Nanobody variants against a DUF1659 domain-containing protein

The target was a DUF1659 domain-containing protein from Eubacteriaceae.

Target sequence: MAVTKKLTGQTLRMRNIKDLDDGGTKTVNRDVSKILTAATPEQIFNLANVYDGLTEIAMESAYIVTTEQLVSA

Starting nanobody, numbered sequentially along the chain: QVQLVESGGGLVQPGGSLRLSCVASGFTSSSDPIIVMGWFRQAPGKEREGLSLIQWEGPPETSYSDSVKGRFTISRDNAKNTVYLQMNSLKPEDTAVYYCVAVVDSSDGLNPYWGQGTQVTVSS

Co-folded model of the target and the binder:
Amino acid sequence: MAVTKKLTGQTLRMRNIKDLDDGGTKTVNRDVSKILTAATPEQIFNLANVYDGLTEIAMESAYIVTTEQLVSA
Amino acid sequence: QVQLVESGGGLVQPGGSLRLSCVASGFTSSSDPIIVMGWFRQAPGKEREGLSLIQWEGPPETSYSDSVKGRFTISRDNAKNTVYLQMNSLKPEDTAVYYCVAVVDSSDGLNPYWGQGTQVTVSS
């Protein structure tokens, strides 16, 4: 019995590092959910670039968070 | 195709207010959802800069640039496919062409669409 994975959902997670007034830092995540599964990583990164245009603090990293269904033949 | 039409620009005195609107058309089926809408601006001789974005689904999570936080407020009306930007306490440095943006998740990919822009002039 073969078990495969089927992509059913994608979320863009953008990580920013925010400087706190007391000299510390905080990691802040921003998620955009419900991205169609046909979207490529390059296309999803274009969305991250739109959000990155909002802030003088550069986005540290961007992630695709996926939801996959386990499927048996 | 997707079209964005901005309105509400004009001439205003420093300290004044304007409210911009952007109506999106040419999509809105379950196969072409809007993911986010928002506003950018470009002053003469400067790079286009982001001002605010609002998530289109679920709770209306908003994001603002530091340059406008506290003075500008983004809002949405999903039934009209319209995003708004309330601009208060306007300054001469807010003079720019203001562009609406929408990111749509379509079969052709996840594409940003831009309006033609509306001029905002804050004269001292």

All structures and changes in binding described here were computed, not measured.

For E61D, in the binder's CDR2, the predicted change in binding was essentially nil. The edit shortened an acidic side chain by one methylene. Neither this variant nor the starting design could be placed reliably on the target, and the starting design remained the template, the best design so far.

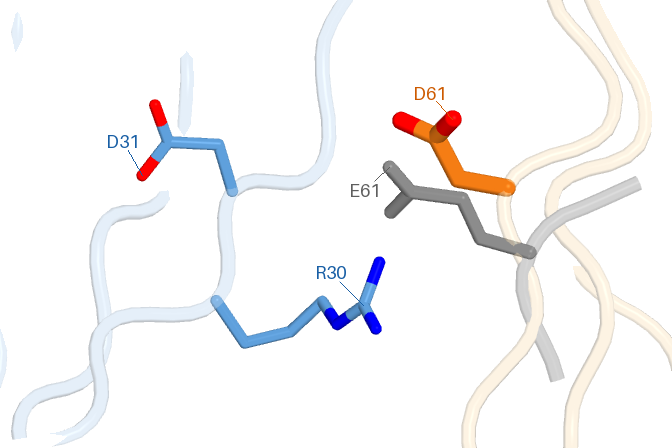
E61D near target R30 and D31, with the old side chain in gray, the new one in orange and target residues in blue. These views use one predicted model apiece and draw its polar contacts as dashes; some don't hold up in repeat predictions, and the text doesn't count them.

When the binder carried S31E, its predicted affinity held steady. A small hydroxyl side chain in CDR1 became a longer, negatively charged one, but the binding mode stayed uncertain and the edit was not kept.

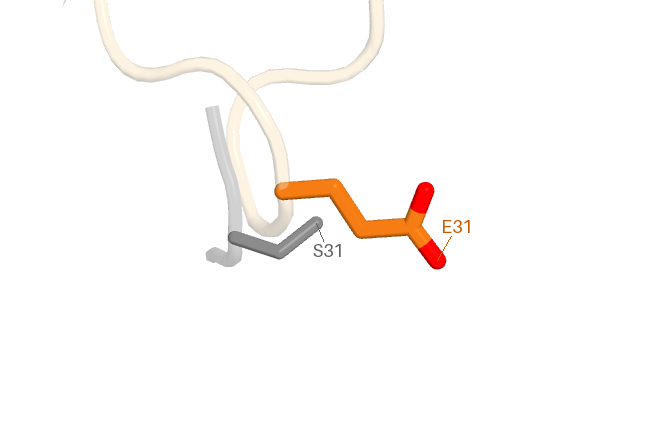
S31E, with no target residue near enough to be drawn.

Following I35Y, the target was predicted to be bound about as well as by the template. An aromatic ring in place of the branched CDR1 side chain did not settle how the nanobody docked, and isoleucine stayed.

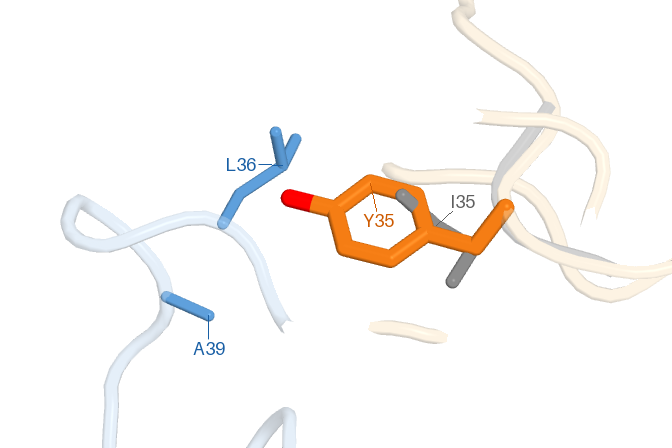
Binder edit I35Y near target L36 and A39, with the old binder laid onto the new pose.

Modelled binding, given V103L, dropped. The edit lengthened a hydrophobic CDR3 side chain and moved its branch point away from the backbone. With no dependable pose for either design, contacts could not explain the loss, and valine was retained.

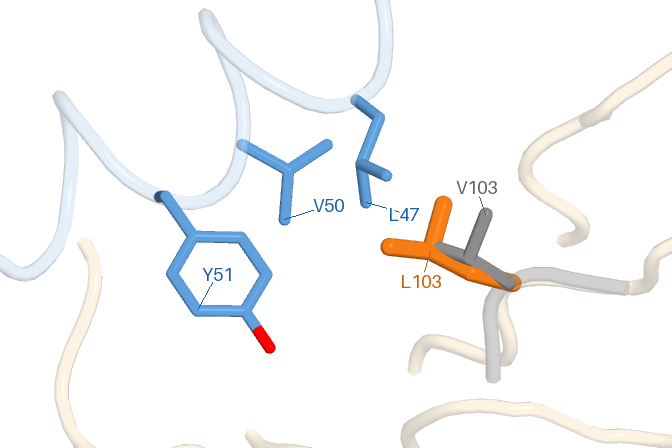
V103L near target L47, V50 and Y51.

Introduced into the template, E57K produced a predicted gain in binding. With this charge reversal in CDR2 the nanobody took up a credible pose, in which K57 lay against K34 in a target loop. Two lysines cannot form a salt bridge, so this contact did not readily account for the gain. The variant became the template.

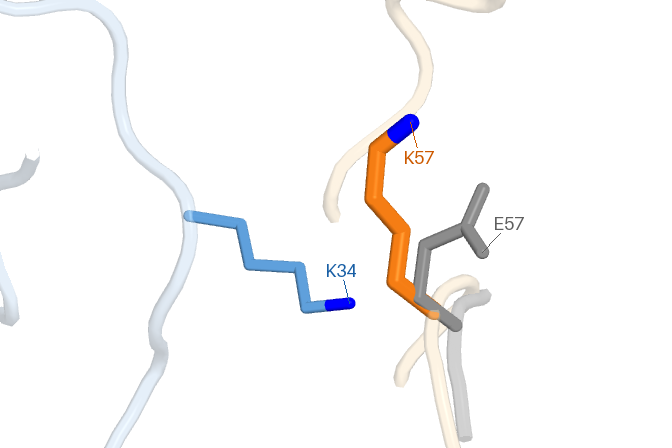
E57K beside target K34.

The computed effect of D105R was a decrease in binding. In the template, D105 of CDR3 rested on target L36 and hydrogen-bonded to its backbone, whereas the variant had no reliable pose. Arginine is longer and cannot accept a hydrogen bond as a carboxylate does, which may explain the loss. Aspartate stayed.

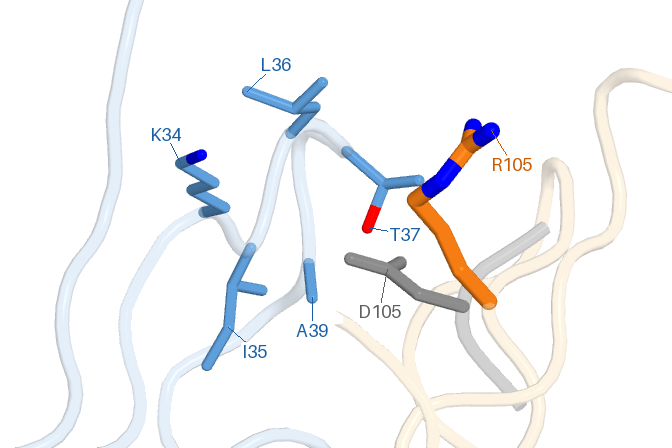
D105R near target K34, I35, L36, T37 and A39.

With E61D added to the binder that now carried K57, predicted affinity was about unchanged. Neither glutamate nor aspartate made a lasting contact with the target, so there was apparently little to gain or lose. The edit was set aside.

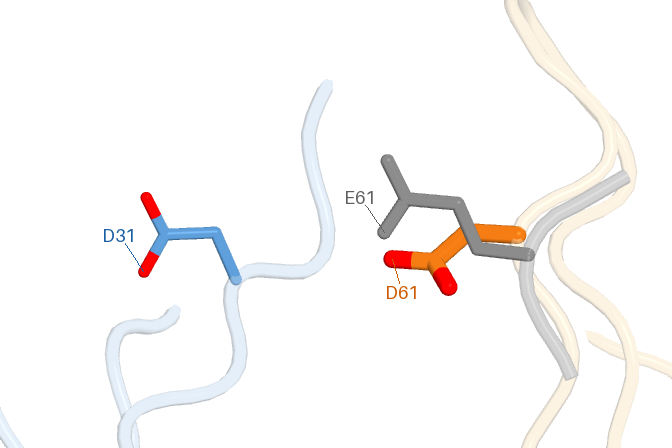
E61D near target D31.

After V101L, the target was predicted to be bound far better than by the template. This CDR3 residue only grazed V50 on the target helix, both before and after the edit. Elsewhere, the backbone of binder L110 gained a hydrogen bond to target Q43. Binder F40 and G50 lost their packing and backbone hydrogen bond, respectively, with target G53, and binder V103 came off target V50. The larger leucine may therefore have acted indirectly, by adjusting how CDR3 sat. It joined E57K in the template.

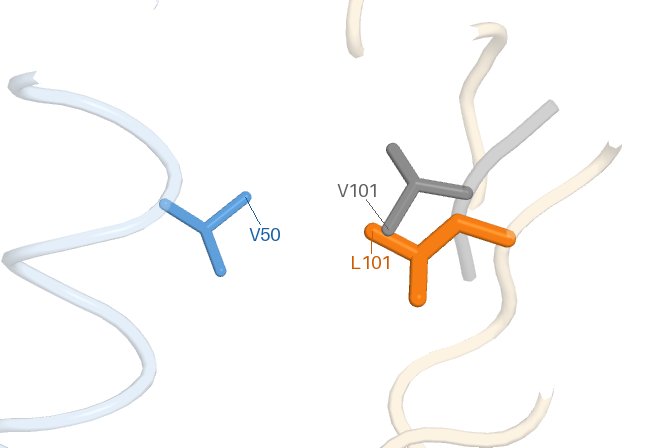
V101L beside target V50.

Predicted binding stayed level when E61D was made in this new template. E61 had only brushed target D31, while D61 formed a salt bridge with target R30 on the same strand. The new pair brought no evident benefit, perhaps because surface charges give up favorable contacts with water in order to pair. Glutamate was retained.

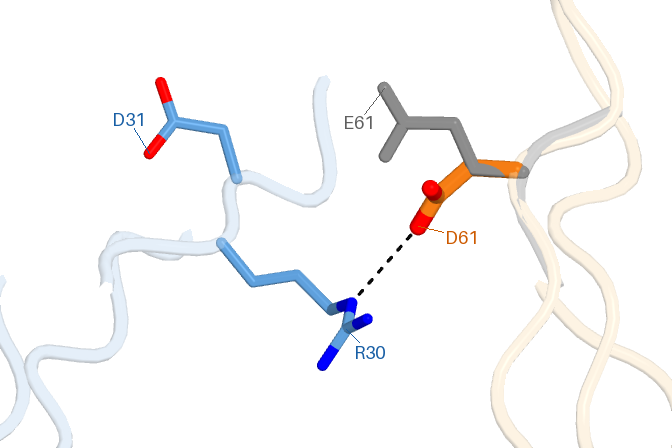
E61D with target R30 and D31.

Placed in the template, D105M produced a large loss in modelled binding. Aspartate had packed against target I35 and L36 and hydrogen-bonded to the L36 backbone. Methionine touched target L36 and A39 but made no such bond. Together with the arginine result, this suggested that the target loop needed a short hydrogen-bond acceptor more than extra bulk. The edit was dropped.

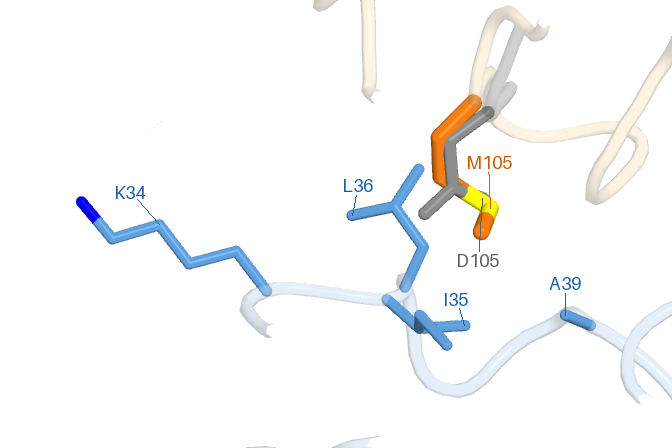
D105M near target K34, I35, L36 and A39.

For G109Y, the predicted change was a steep decrease in binding. This CDR3 glycine made glancing contact with target A38, A39 and Q43, and the tyrosine variant could not be docked with confidence. The ring may have lacked room, or the loop may have needed glycine's backbone freedom. Glycine stayed.

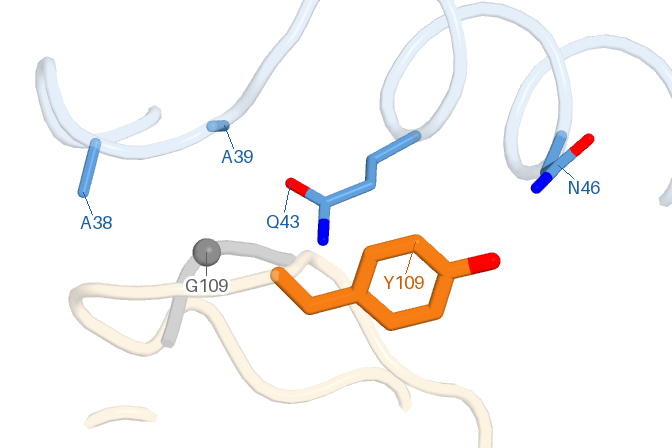
G109Y near target A38, A39, Q43 and N46, with the variant laid onto the template's pose.

When the binder carried V103A, its predicted affinity fell sharply. Valine had packed against L47 on the target helix, and trimming it to a methyl group left no dependable pose. Alanine was probably too small to maintain that hydrophobic contact, and it was not adopted.

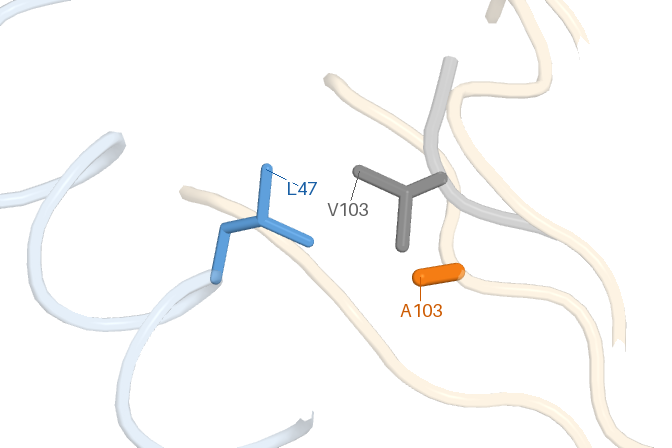
V103A beside target L47.

Following N111P, the target was predicted to be bound far worse than by the template. The CDR3 residue merely traded a light touch on target Q43 for one on N46, but the pose shifted. Binder F40 and G50 regained their contacts with target G53. Binder Q55 moved its hydrogen bond from the backbone of target D31 to that of S33 and left V32, and binder S63 lost its bond to target R30. Proline's rigid ring may have reshaped CDR3 and so disturbed distant contacts along the target strand. Asparagine was retained.

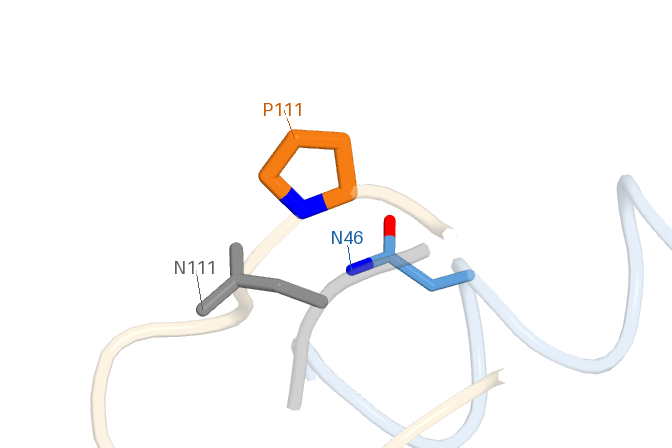
N111P near target N46, with the old binder laid onto the new pose.

Computed binding, given G109I, dropped steeply. As with tyrosine, replacing the glycine that skirted target A38, A39 and Q43 left the docking uncertain. An aromatic and a branched side chain had now fared alike, which pointed to a need for small size or flexibility. The template was unchanged.

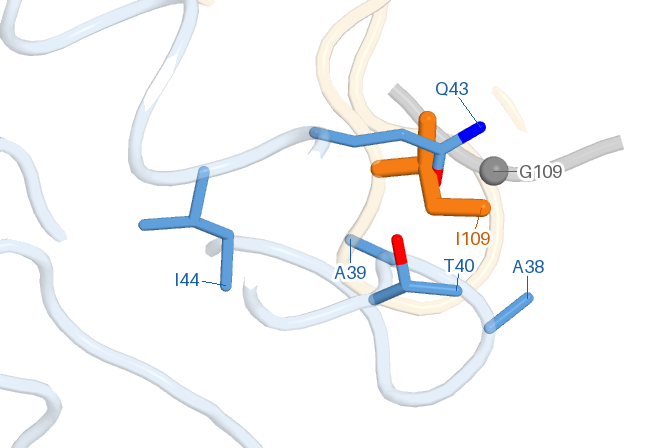
G109I near target A38, A39, T40, Q43 and I44, with the variant laid onto the template's pose.

Introduced into the template, L110H produced a large predicted loss in binding. This CDR3 leucine had nestled against Q43, I44 and L47 of the target helix, with its backbone hydrogen-bonded to Q43. Histidine held no stable contact, probably being too polar for this largely hydrophobic patch. The pose also moved, separating binder S63 from target R30 and binder D105 from target I35. Binder F40 and G50 returned to target G53, binder L101 settled on target V50, and binder D66 drew away from the like charge of target E56, but these changes did not compensate. Leucine stayed.

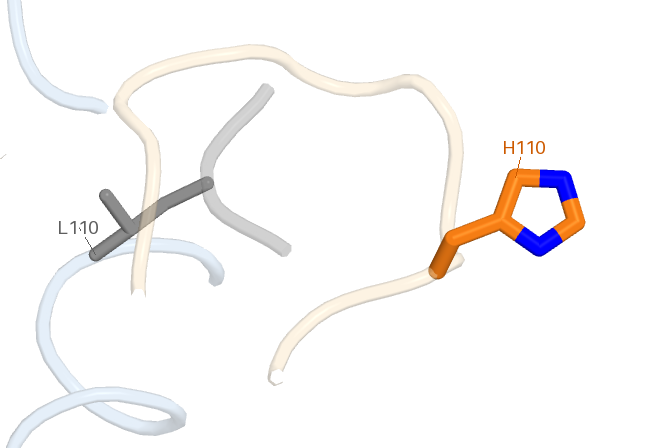
L110H, with the old binder laid onto the new pose and no target residue near enough to be drawn.

The predicted change in binding for V103I was negligible. Isoleucine packed against target L47 just as valine had, and its extra carbon reached no new partner. The edit was not carried forward.

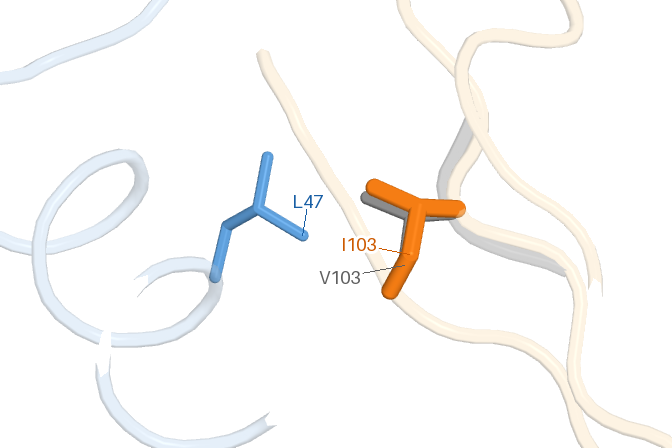
V103I beside target L47.

With V103F in the binder, predicted affinity rose. Where valine had met only target L47, phenylalanine spread across N46, L47 and V50, and this wider coverage of the helix plausibly supplied the gain. Nearby, binder L110 took over from D105 in packing against target I35, and stopped packing against target Q43 while keeping its hydrogen bond there. The variant became the template.

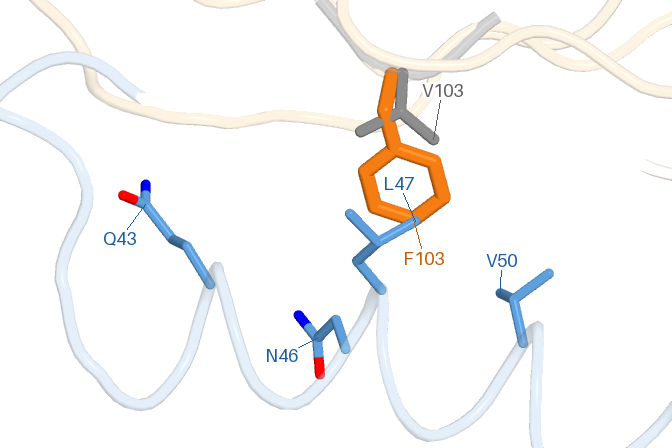
V103F among target Q43, N46, L47 and V50.

After L53W, the target was predicted to be bound much more weakly than by the template. This CDR2 leucine had fitted against V50, Y51 and L54 on the target helix, and no trustworthy pose remained with tryptophan. The indole was probably too large for an already snug hydrophobic site, and the edit was rejected.

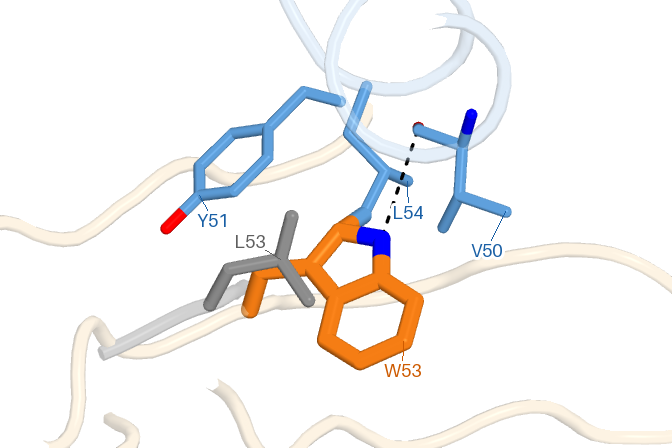
L53W near target V50, Y51 and L54.

The best design overall was E57K+V101L+V103F. It was predicted to bind far better than the starting nanobody, with moderate confidence in the modelled interface.

Final sequence: QVQLVESGGGLVQPGGSLRLSCVASGFTSSSDPIIVMGWFRQAPGKEREGLSLIQWKGPPETSYSDSVKGRFTISRDNAKNTVYLQMNSLKPEDTAVYYCLAFVDSSDGLNPYWGQGTQVTVSS

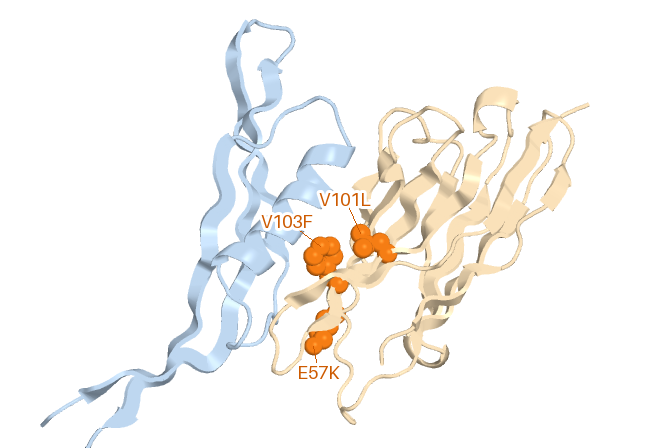
The final complex, with the target in pale blue, the binder in pale orange and the side chains changed by E57K+V101L+V103F as orange spheres.

Taken together, the predictions favored well-fitted hydrophobic side chains along the target helix. Binder F103 covered target N46, L47 and V50, binder L110 covered target I44, L47 and the loop residue I35, and binder L53 covered target V50, Y51 and L54. Binder V36, F40, S63 and S65 added packing on the helix, and binder I35 met target I35. Hydrogen bonds ran from binder D105 to the backbone of target L36, from binder Q55 to the backbone of target D31, from binder S63 to target R30, and from the backbones of binder D108 and L110 to target Q43.

Among the binder residues tried, the predictions preferred phenylalanine at 103, leucine at 53 and 110, a short hydrogen-bond acceptor at 105 and glycine at 109. They also favored lysine at 57 and leucine at 101, for reasons that direct contacts left unclear. They disfavored bulk at 109, tryptophan at 53, histidine at 110, proline at 111 and loss of the carboxylate at 105. At 103, size alone was no guide, since alanine fared far worse than valine, isoleucine was neutral, and leucine was unfavorable in the starting design, the only background in which it was tried.